# Fitting a helical minibinder to a DUF3189 family protein

A binder for this site has to cover hydrophobic side chains that lie among arginines and histidines. Burying nonpolar surface is generally favorable, but taking water away from a charged group is costly unless the binder supplies a partner for it. The target is a DUF3189 family protein from a Clostridiales bacterium, possibly a single domain of it, and the binder has 65 residues. All structures and binding outcomes described here come from computational prediction, and none has been measured.

Target sequence: MRIIYYSHWGTYAAYTMAALHTGLYPEDRLPPDDWIWAQHELCLRYGEQTGNLIYTGMDEQFTEIYTLGCRRHGEMIVRAIQHISDIFEVHETVHMISAESLDGMLPVLLQKLNSRDNSFTKMLFKDWFYRSYPKCQHAFQNGKLCNPEGNQGFS

Starting binder: MSREERRRARNARLQAILFSLVVFIFERAPEPPSAEDLRKIAEAFLVENGKFVAAEEEADRRREQ

In silico complex, binder last:
Amino acid sequence: MRIIYYSHWGTYAAYTMAALHTGLYPEDRLPPDDWIWAQHELCLRYGEQTGNLIYTGMDEQFTEIYTLGCRRHGEMIVRAIQHISDIFEVHETVHMISAESLDGMLPVLLQKLNSRDNSFTKMLFKDWFYRSYPKCQHAFQNGKLCNPEGNQGFS
Amino acid sequence: MSREERRRARNARLQAILFSLVVFIFERAPEPPSAEDLRKIAEAFLVENGKFVAAEEEADRRREQ
């Protein structure tokens, strides 16, 4: 089975969720500033490049964890995969989890600004990360309680 | 540049995304997808993309009011 955290860019909150899932980020505290800046550099490097699966690692169950940038088409992609899985009666090979609500609206703007003022965008990114990280922690912890192996989803 | 060109580029990106995910579905299959299987996959994409396009056009109309 593979788990794919998707969002508009496939970075920002989707990467944060994948990093929490793979143990790259601490579940119970804010990561150090160096790690926050490394994520900002990842966002700069990928820019507006969407559509490629980004492998993040494995969890303790050896489930492969990816992120995916879908722009505004995430729900359509999920429906299409569900439709195809139903046709071929193949289930639980790909589990798509939305991180779109954890992004908020700011990552769409931040990505457009990334090439213009590194000091300003760096500060905005850190501010966004401080606000987003507790929400990602909460969502991840709730997902573990309700669906530790992917059977029940976030709810 | 043109609206038609942007729509074609969007659809190509969505098809590429979908196909990469479908590869995961068929990795566990005993045989690769047949031509008929690929046609069914394409039809599923057309159905779901059509729903998305219809919803987007409705949202655009509401924003212009």
């Amino acid at each position: 089975m593979r788990i794919i955290y998707y969002s508009h860019w496939g970075t920002y909150a989707a990467y944060t969720m994948a990093a929490l899932h793979t143990g790259l980020y601490p579940e119970d505290r804010l990561p150090p500033d160096d790690w926050i800046w490394a994520q900002h550099e990842l966002c700069l490097r990928y820019g507006e490049q969407t559509g490629n699966l980004i492998y993040t690692g494995m969890d303790e169950q050896f489930t492969e964890i990816y992120t995916l940038g879908c722009r505004r088409h995430g729900e359509m992609i999920v429906r299409a995969i569900q439709h195809i899985s139903d046709i071929f009666e193949v289930h639980e090979t790909v589990h798509m989890i939305s991180a779109e609500s954890l992004d908020g609206m700011l990552p769409v703007l931040l990505q457009k600004l990334n090439s213009r003022d590194n000091s300003f965008t760096k500060m905005l990114f850190k501010d966004w990360f401080y606000r987003s990280y507790p929400k990602c922690q909460h969502a991840f912890q709730n997902g573990k309680l309700c669906n530790p192996e992917g059977n029940q989803g976030f709810s | 540049m043109s609206r038609e060109e942007r729509r074609r580029a969007r659809n190509a990106r969505l098809q590429a995304i979908l196909f990469s995910l479908v590869v995961f579905i068929f990795e566990r299959a005993p045989e690769p997808p047949s031509a008929e299987d690929l046609r069914k996959i394409a039809e599923a994409f057309l159905v779901e993309n059509g729903k998305f396009v219809a919803a987007e056009e409705e949202a655009d109309r509401r924003r212009e009011q």

At the start, binder helix 1 runs from the target's H73 across its strand residues I4, L53 and Y66. Helix 2 follows the target helix that carries M76, R79, H83, I84 and F88. Each candidate mutates the best design so far and is compared with it, and its mutations are carried forward only where stated.

## F24E/N49F

With F24E/N49F, the modelled interface deteriorates sharply, and no reliable binding arrangement emerges. Binder F24 originally covers the target's R2, I4, L53, Y66 and V94, whereas N49 only grazes target M76. Replacing a well-surrounded ring with a carboxylate may be costly in this setting, but the two mutations are not separated.

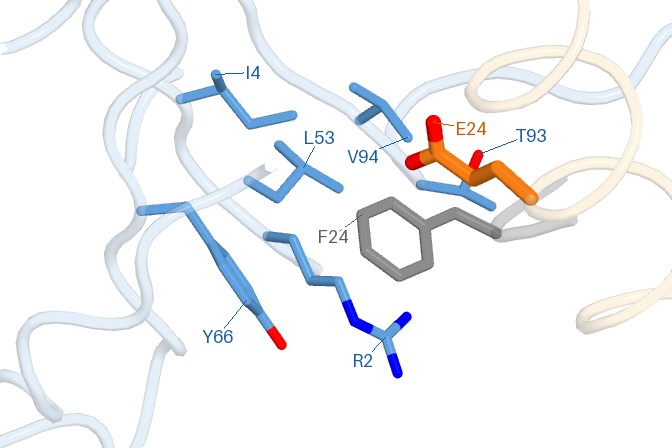
F24E, laid onto the earlier pose near target R2, I4, L53 and Y66, with the old side chain gray, the new one orange and target residues blue. The close-ups each come from a single predicted structure, whose polar contacts are dashed; the text goes by what most predictions agree on, which may be fewer bonds.

## L14N/A16P/N49F

L14N/A16P/N49F is predicted to be very harmful, leaving the binder's placement uncertain. Binder L14 lies against target H73 and M76 before mutation. A16 has no stable target contact, but proline lacks a backbone amide hydrogen and could disrupt helix 1 from there.

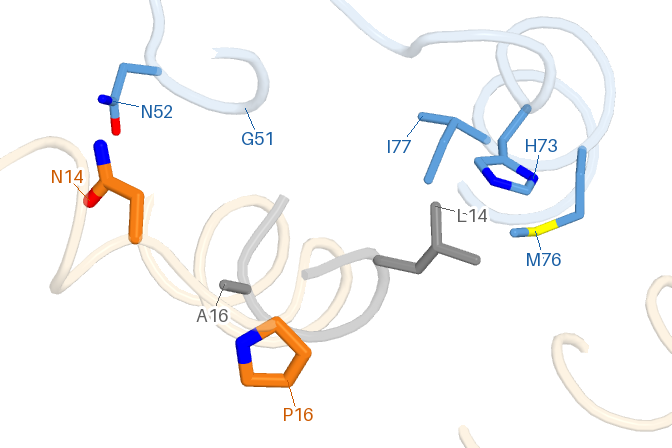
L14N and A16P, laid onto the earlier pose near target H73, M76 and I77.

## S20A/F24E

The modelled interaction gets much weaker with S20A/F24E, and again no dependable complex forms. Binder S20 only brushes target L53. Alanine generally suits a helix, but here it evidently does not make up for exchanging the ring at 24 for a charge.

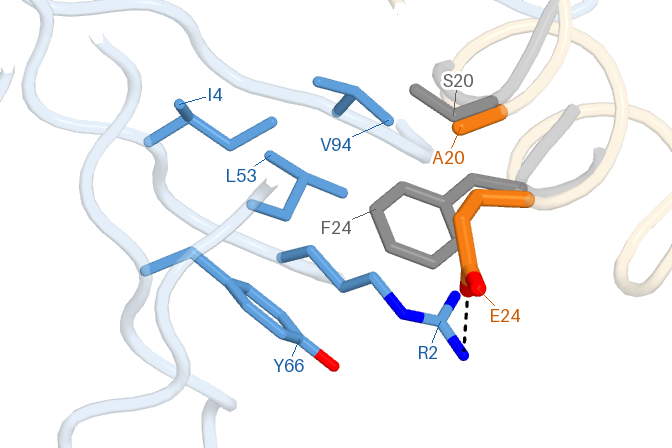
F24E and S20A, with target R2, I4, L53, Y66 and V94.

## F24E/P30M/A42G

F24E/P30M/A42G is predicted to be strongly harmful, and the model cannot place the binder with confidence. Neither P30 nor A42 holds a steady target contact beforehand. Besides removing the ring at 24, this candidate puts glycine inside helix 2, which may loosen that helix.

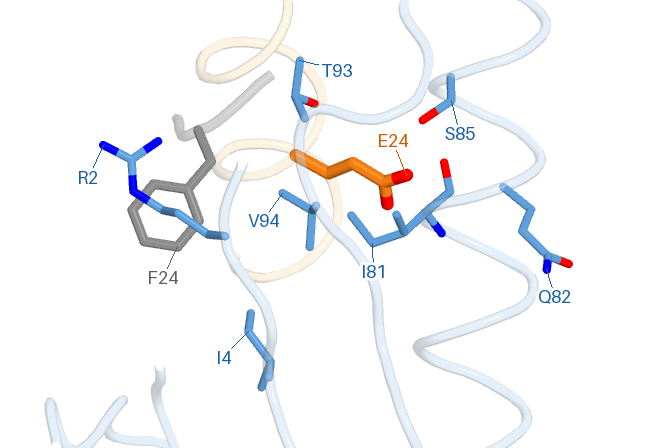
F24E, laid onto the earlier pose near target R2, I4, T93 and V94.

## L21W/F26T/E48L

Under L21W/F26T/E48L, the modelled interface deteriorates so far that no credible pose remains. Tryptophan may crowd the space that binder L21 fills beside target L53, I81 and M96. Threonine offers target F88 less surface than F26 does, and leucine cannot reproduce E48's salt bridge to target R79 or its hydrogen bond to H83. Any of these could contribute.

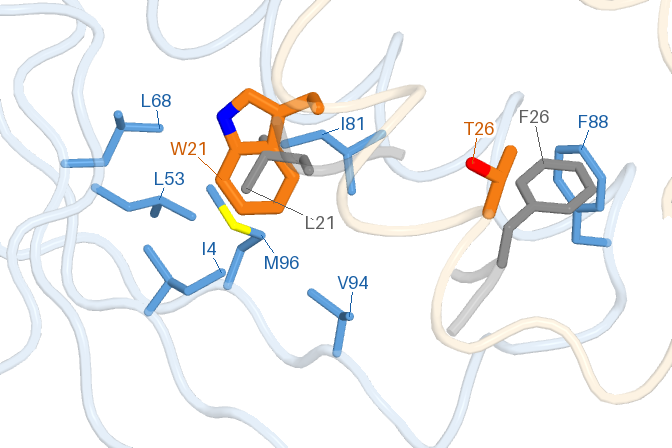
L21W and F26T, with target L53, I81, F88 and M96.

## L14F/E48D/F52Y

L14F/E48D/F52Y makes the modelled interaction far weaker, with no trustworthy placement. The substitutions look conservative, yet aspartate is one methylene shorter than glutamate and may not reach target R79 and H83. The other two add bulk where binder L14 and F52 already meet target H73 and M76.

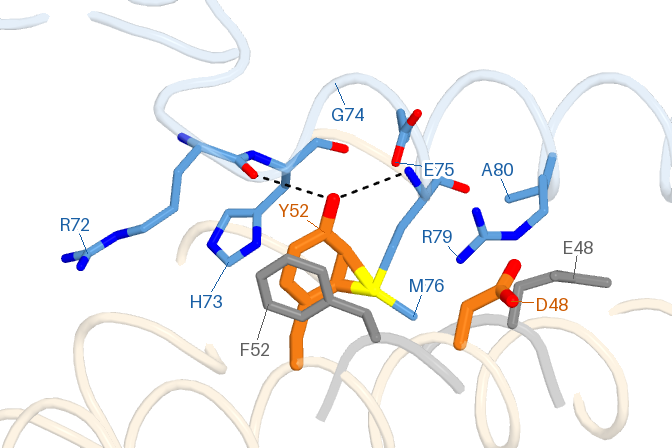
F52Y and E48D, with target R72, H73, M76 and R79.

## L14N/N49F

The pair L14N/N49F is predicted to be very harmful, although a defined complex forms. Binder N14 keeps leucine's contacts with target H73 and M76, and F49 only skims M76. Nearby, binder E48 loses target M76 and F52 loses target R72, suggesting a poorer fit of helix 2. Since the earlier version with A16P has no reliable pose at all, proline probably does additional damage.

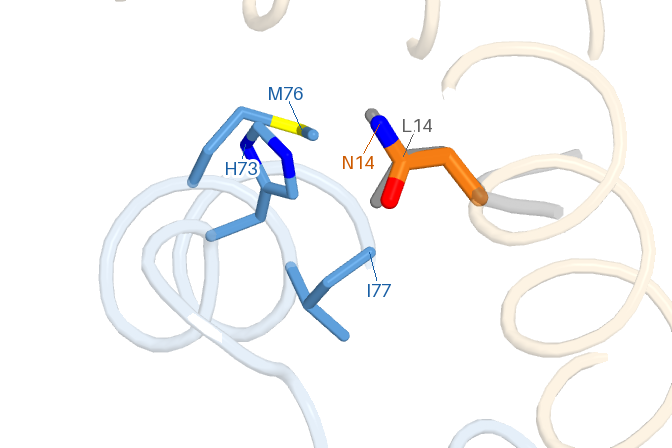
L14N, with target H73, M76 and I77.

## F24E/P30M/E31G

With F24E/P30M/E31G, the modelled interface improves. The binder shifts: E24 touches only target L53, M30 gains a hydrophobic contact with target V90, and L18 now meets target H73 and I77. G31, in the binder's loop, has no steady target contact.

The earlier F24E/P30M/A42G candidate differs only in where its glycine sits. A flexible loop may let the binder settle so that E24 is less enclosed, while a glycine within a helix may destabilize it. Glutamate at 24 therefore seems to depend on its surroundings. All three mutations are carried forward into the new best design so far.

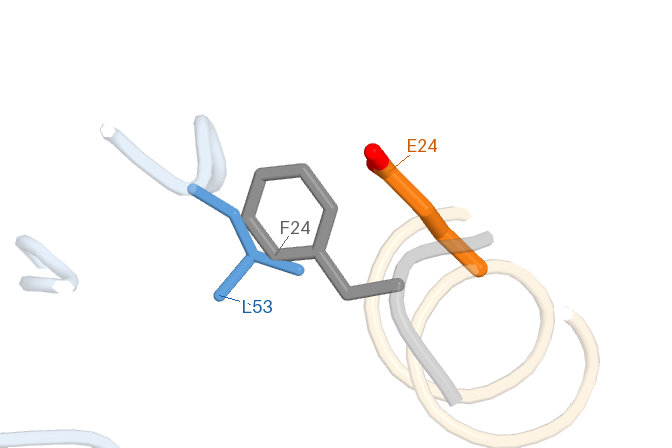
F24E beside target L53, with the old binder laid onto the new pose.

## D37G/V47I/F52M

D37G/V47I/F52M is predicted to be highly harmful. Binder G37 keeps little of aspartate's contact with target F88, while I47 still meets target H83. M52 retains target H73 and M76 but loses R72, which a flat aromatic ring may be better shaped to cover. Helix 2 thus gives up contact toward both ends.

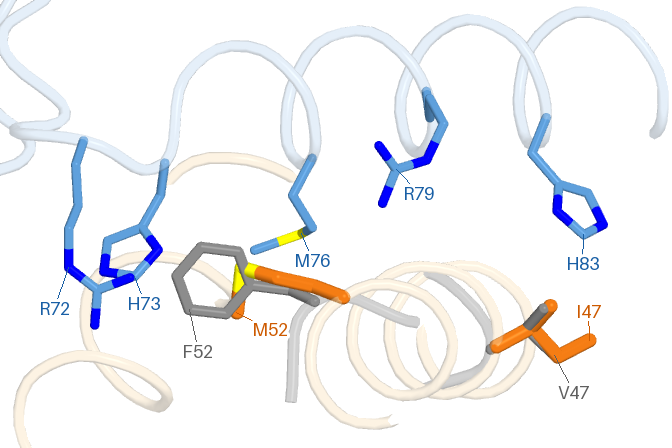
F52M and V47I, with target R72, H73, M76 and H83.

## K40N/F45V/E48Y

The modelled interaction becomes far weaker with K40N/F45V/E48Y, and the pose is no longer dependable. Shorter side chains replace binder K40, which lies along target I87 and F88, and F45, which covers target M76. Tyrosine at 48 also removes the charge that pairs with target R79.

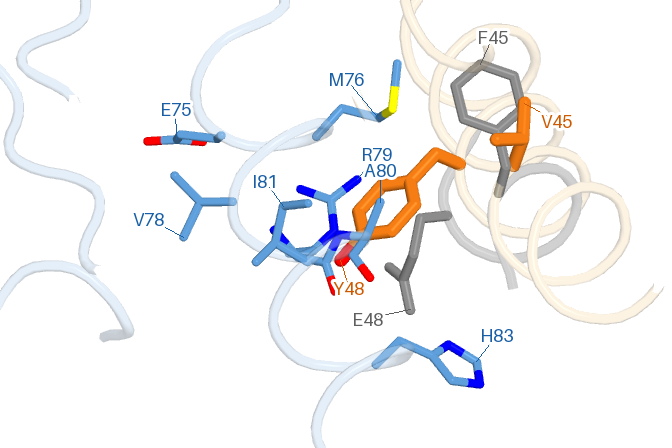
E48Y and F45V, laid onto the earlier pose near target M76, R79 and H83.

## L18V/D37K

L18V/D37K causes the modelled interface to deteriorate greatly. Binder V18 keeps target H73 and I77 and adds M76, and K37 still touches target F88. However, binder L21 loses target L53 and F26 loses F88. Valine's weaker helix preference or the charge reversal may be responsible, as the mixed contact changes do not account for so large a decline.

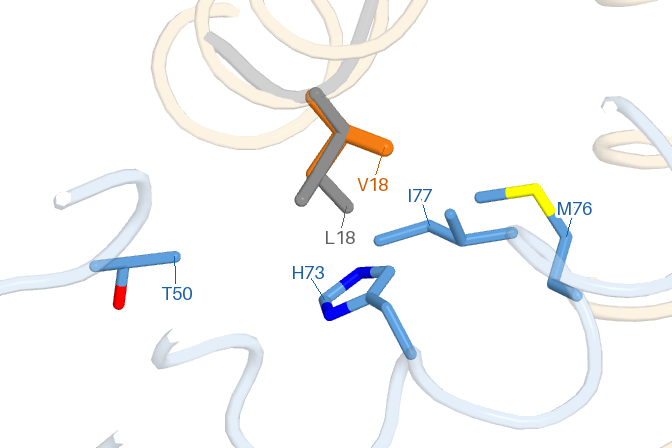
L18V, with target H73, M76 and I77.

## F26L/K40R

F26L/K40R is also predicted to be very harmful. Binder L26 keeps target I84 but no longer reaches F88, and R40 makes only glancing contact with target I87 and F88. Although binder M30 picks up F88, the result suggests that the original ring and lysine chain cover this hydrophobic patch better.

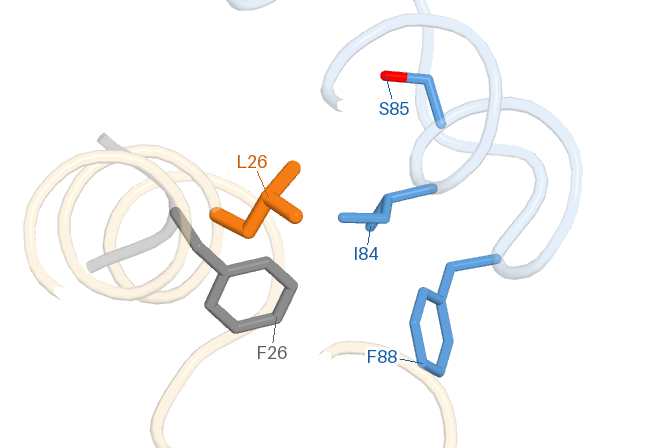
F26L, with target I84, S85 and F88.

## L14N/N49F in the shifted pose

This time, L14N/N49F makes the modelled interaction stronger. Binder N14 keeps target H73 while giving up T50, and F49 takes over asparagine's contact with target M76. Binder L18 and E48 also gain M76, although L21 loses target L53.

The same pair is predicted to be very harmful in the starting binder. After the shift, position 14 no longer touches M76 and position 49 sits more firmly against it, which plausibly favors a polar residue at the first and a nonpolar one at the second. Both mutations join the best design so far.

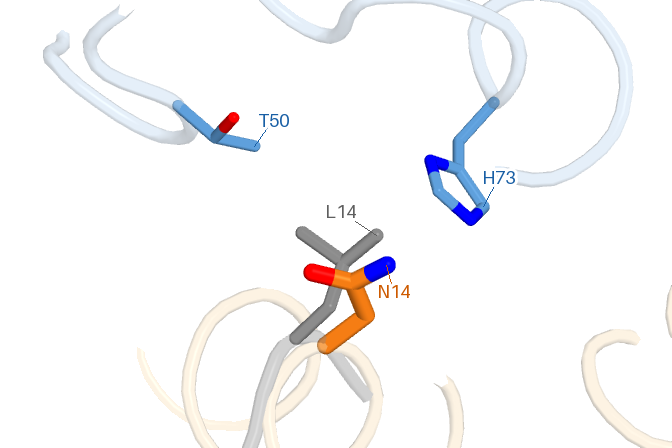
L14N, with target T50 and H73.

## A29L/F45Y/K51R

A29L/F45Y/K51R is predicted to be harmful. Binder L29 makes fuller contact with target R2, T93 and V94 and reaches F154, while Y45 stays on target M76. Yet R51 brings a positive charge close to target R79, and binder L18, E24 and I25 lose target M76, L53 and V94, respectively. Repulsion and these losses may outweigh the added surface.

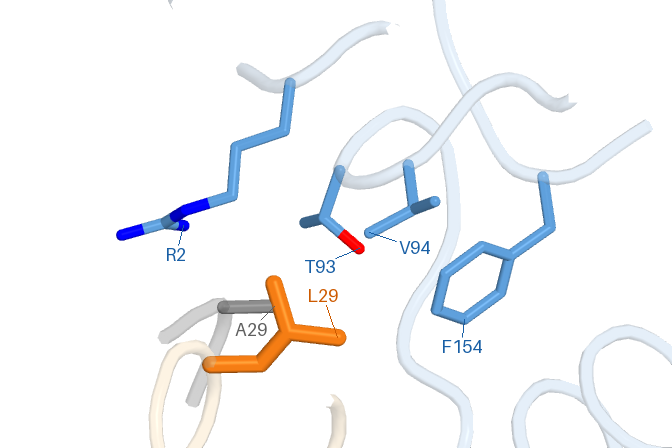
A29L, with target R2, T93, V94 and F154.

## L21A/K51A/F52L

The modelled interface deteriorates with L21A/K51A/F52L. Binder A21 still touches target G51 and L68, and A51 gives up only a marginal contact with target R79. L52, like methionine before it, misses target R72. Binder E48 also loses its backbone hydrogen bond to R79 and F49 leaves target M76, pointing to a looser helix 2.

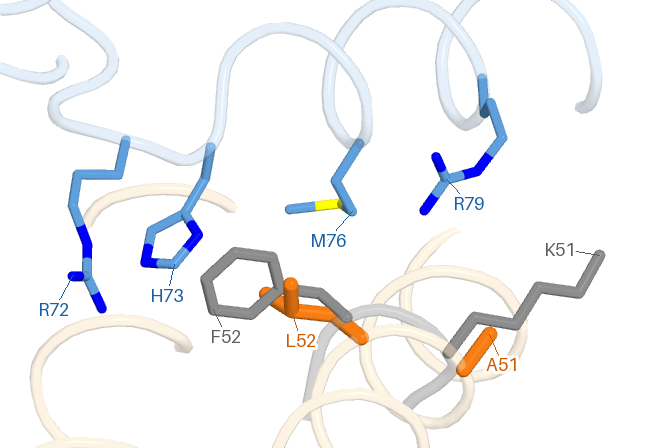
F52L and K51A, with target R72, H73, M76 and R79.

## A29L/E48A/F49Q

With A29L/E48A/F49Q, the modelled interaction gets much weaker. Binder A48 preserves the packing and backbone hydrogen bond, but loses the salt bridge to target R79 and the hydrogen bond to H83. Q49 retains little contact with target M76, and L29 meets only target V94. The missing carboxylate is a likely contributor, though it is not tested alone.

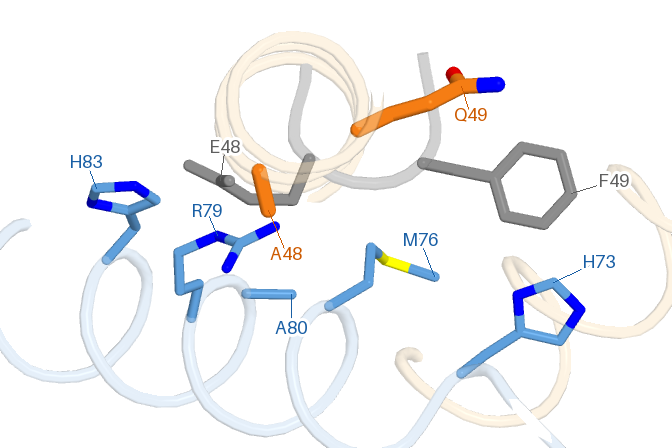
E48A and F49Q, with target M76, R79, A80 and H83.

## N14D/L21A

N14D/L21A is predicted to be harmless, leaving the interaction about the same. Binder D14 adds a hydrogen bond to target H73, and N11 forms one with target R72. A21 keeps target G51 but loses L68, while binder I25 gains target L53. Gains and losses may cancel, and the best design so far is unchanged.

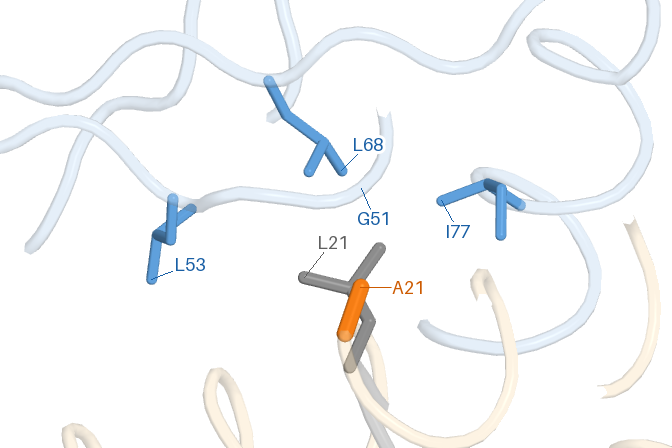
L21A, with target G51, L53 and L68.

## L18I/L21V/R28Q

L18I/L21V/R28Q weakens the modelled interaction. Binder I18 and V21 preserve their contacts, and I18 adds target I77. Q28 keeps the hydrogen bonds to target R2 and Y66, but trades arginine's packing against L53 and Y66 for contact with R2. Binder E48 also loses target M76. The shorter reach at 28, or two β-branched residues in one helix, could explain the decline.

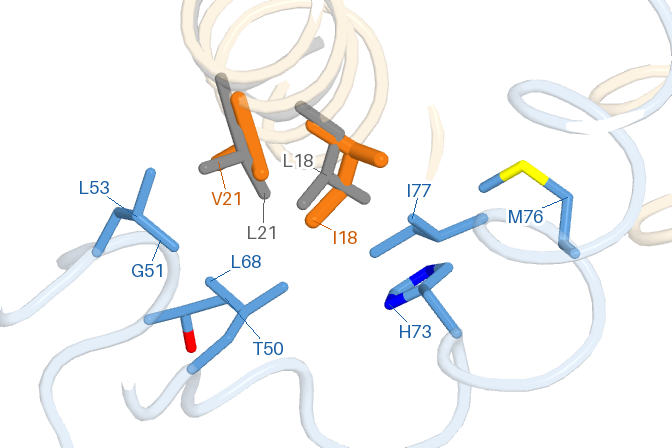
L18I and L21V, with target G51, L68, H73, M76 and I77.

## D37K/A44Y/F45Y

D37K/A44Y/F45Y is predicted to be severely harmful. Binder K37 adds target I87 and Y44 adds target A80, but Y45 comes away from target M76. The pose shifts, and binder I25 loses target I4 and I81. A tyrosine in alanine's small space may force the binder out of position.

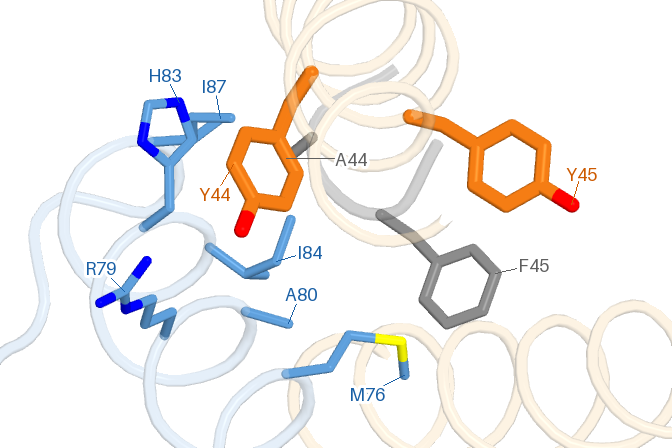
A44Y and F45Y, with target M76, A80 and H83.

## The resulting design

The best design overall carries L14N/F24E/P30M/E31G/N49F. Its modelled interface is confidently placed and greatly improved over the start.

Final binder: MSREERRRARNARNQAILFSLVVEIFERAMGPPSAEDLRKIAEAFLVEFGKFVAAEEEADRRREQ

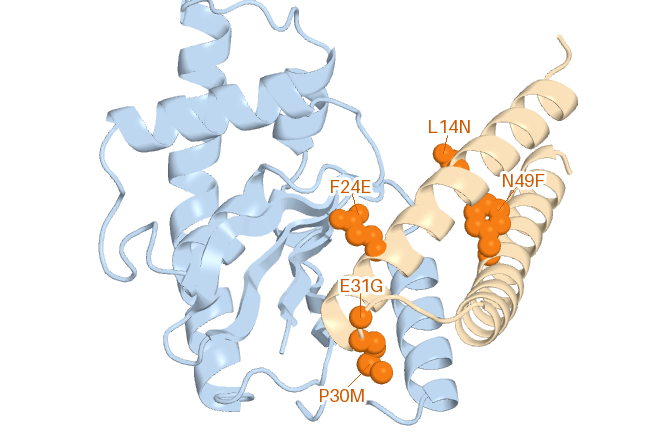
The final complex, with the target pale blue, the binder pale orange and side chains that differ from the start as orange spheres.

## What the target wants

The predictions favor broad hydrophobic coverage with a well-placed charge. Binder L18, F45, F49 and F52 surround target M76, and phenylalanine at 52 reaches target R72 where leucine and methionine do not. Binder F26, I41 and the long chain of K40 cover the patch around target F88, while I25 and M30 meet target I4, I81, V94 and V90. Glutamate at binder position 48 pairs with target R79 and H83, and every candidate replacing it fares far worse, always alongside other mutations. Binder R28 supplies both packing and hydrogen bonding at target Y66, and E56 pairs with target R72.

The predictions disfavor proline or glycine within the helices, bulk at binder position 44, and arginine near target R79. Polar residues at binder positions 14 and 24 are favored only in combination with other changes, in the shifted pose that arises with M30 and the loop glycine at 31. A mutation that is predicted to be harmful in one pose can therefore be worth revisiting once the binder has moved.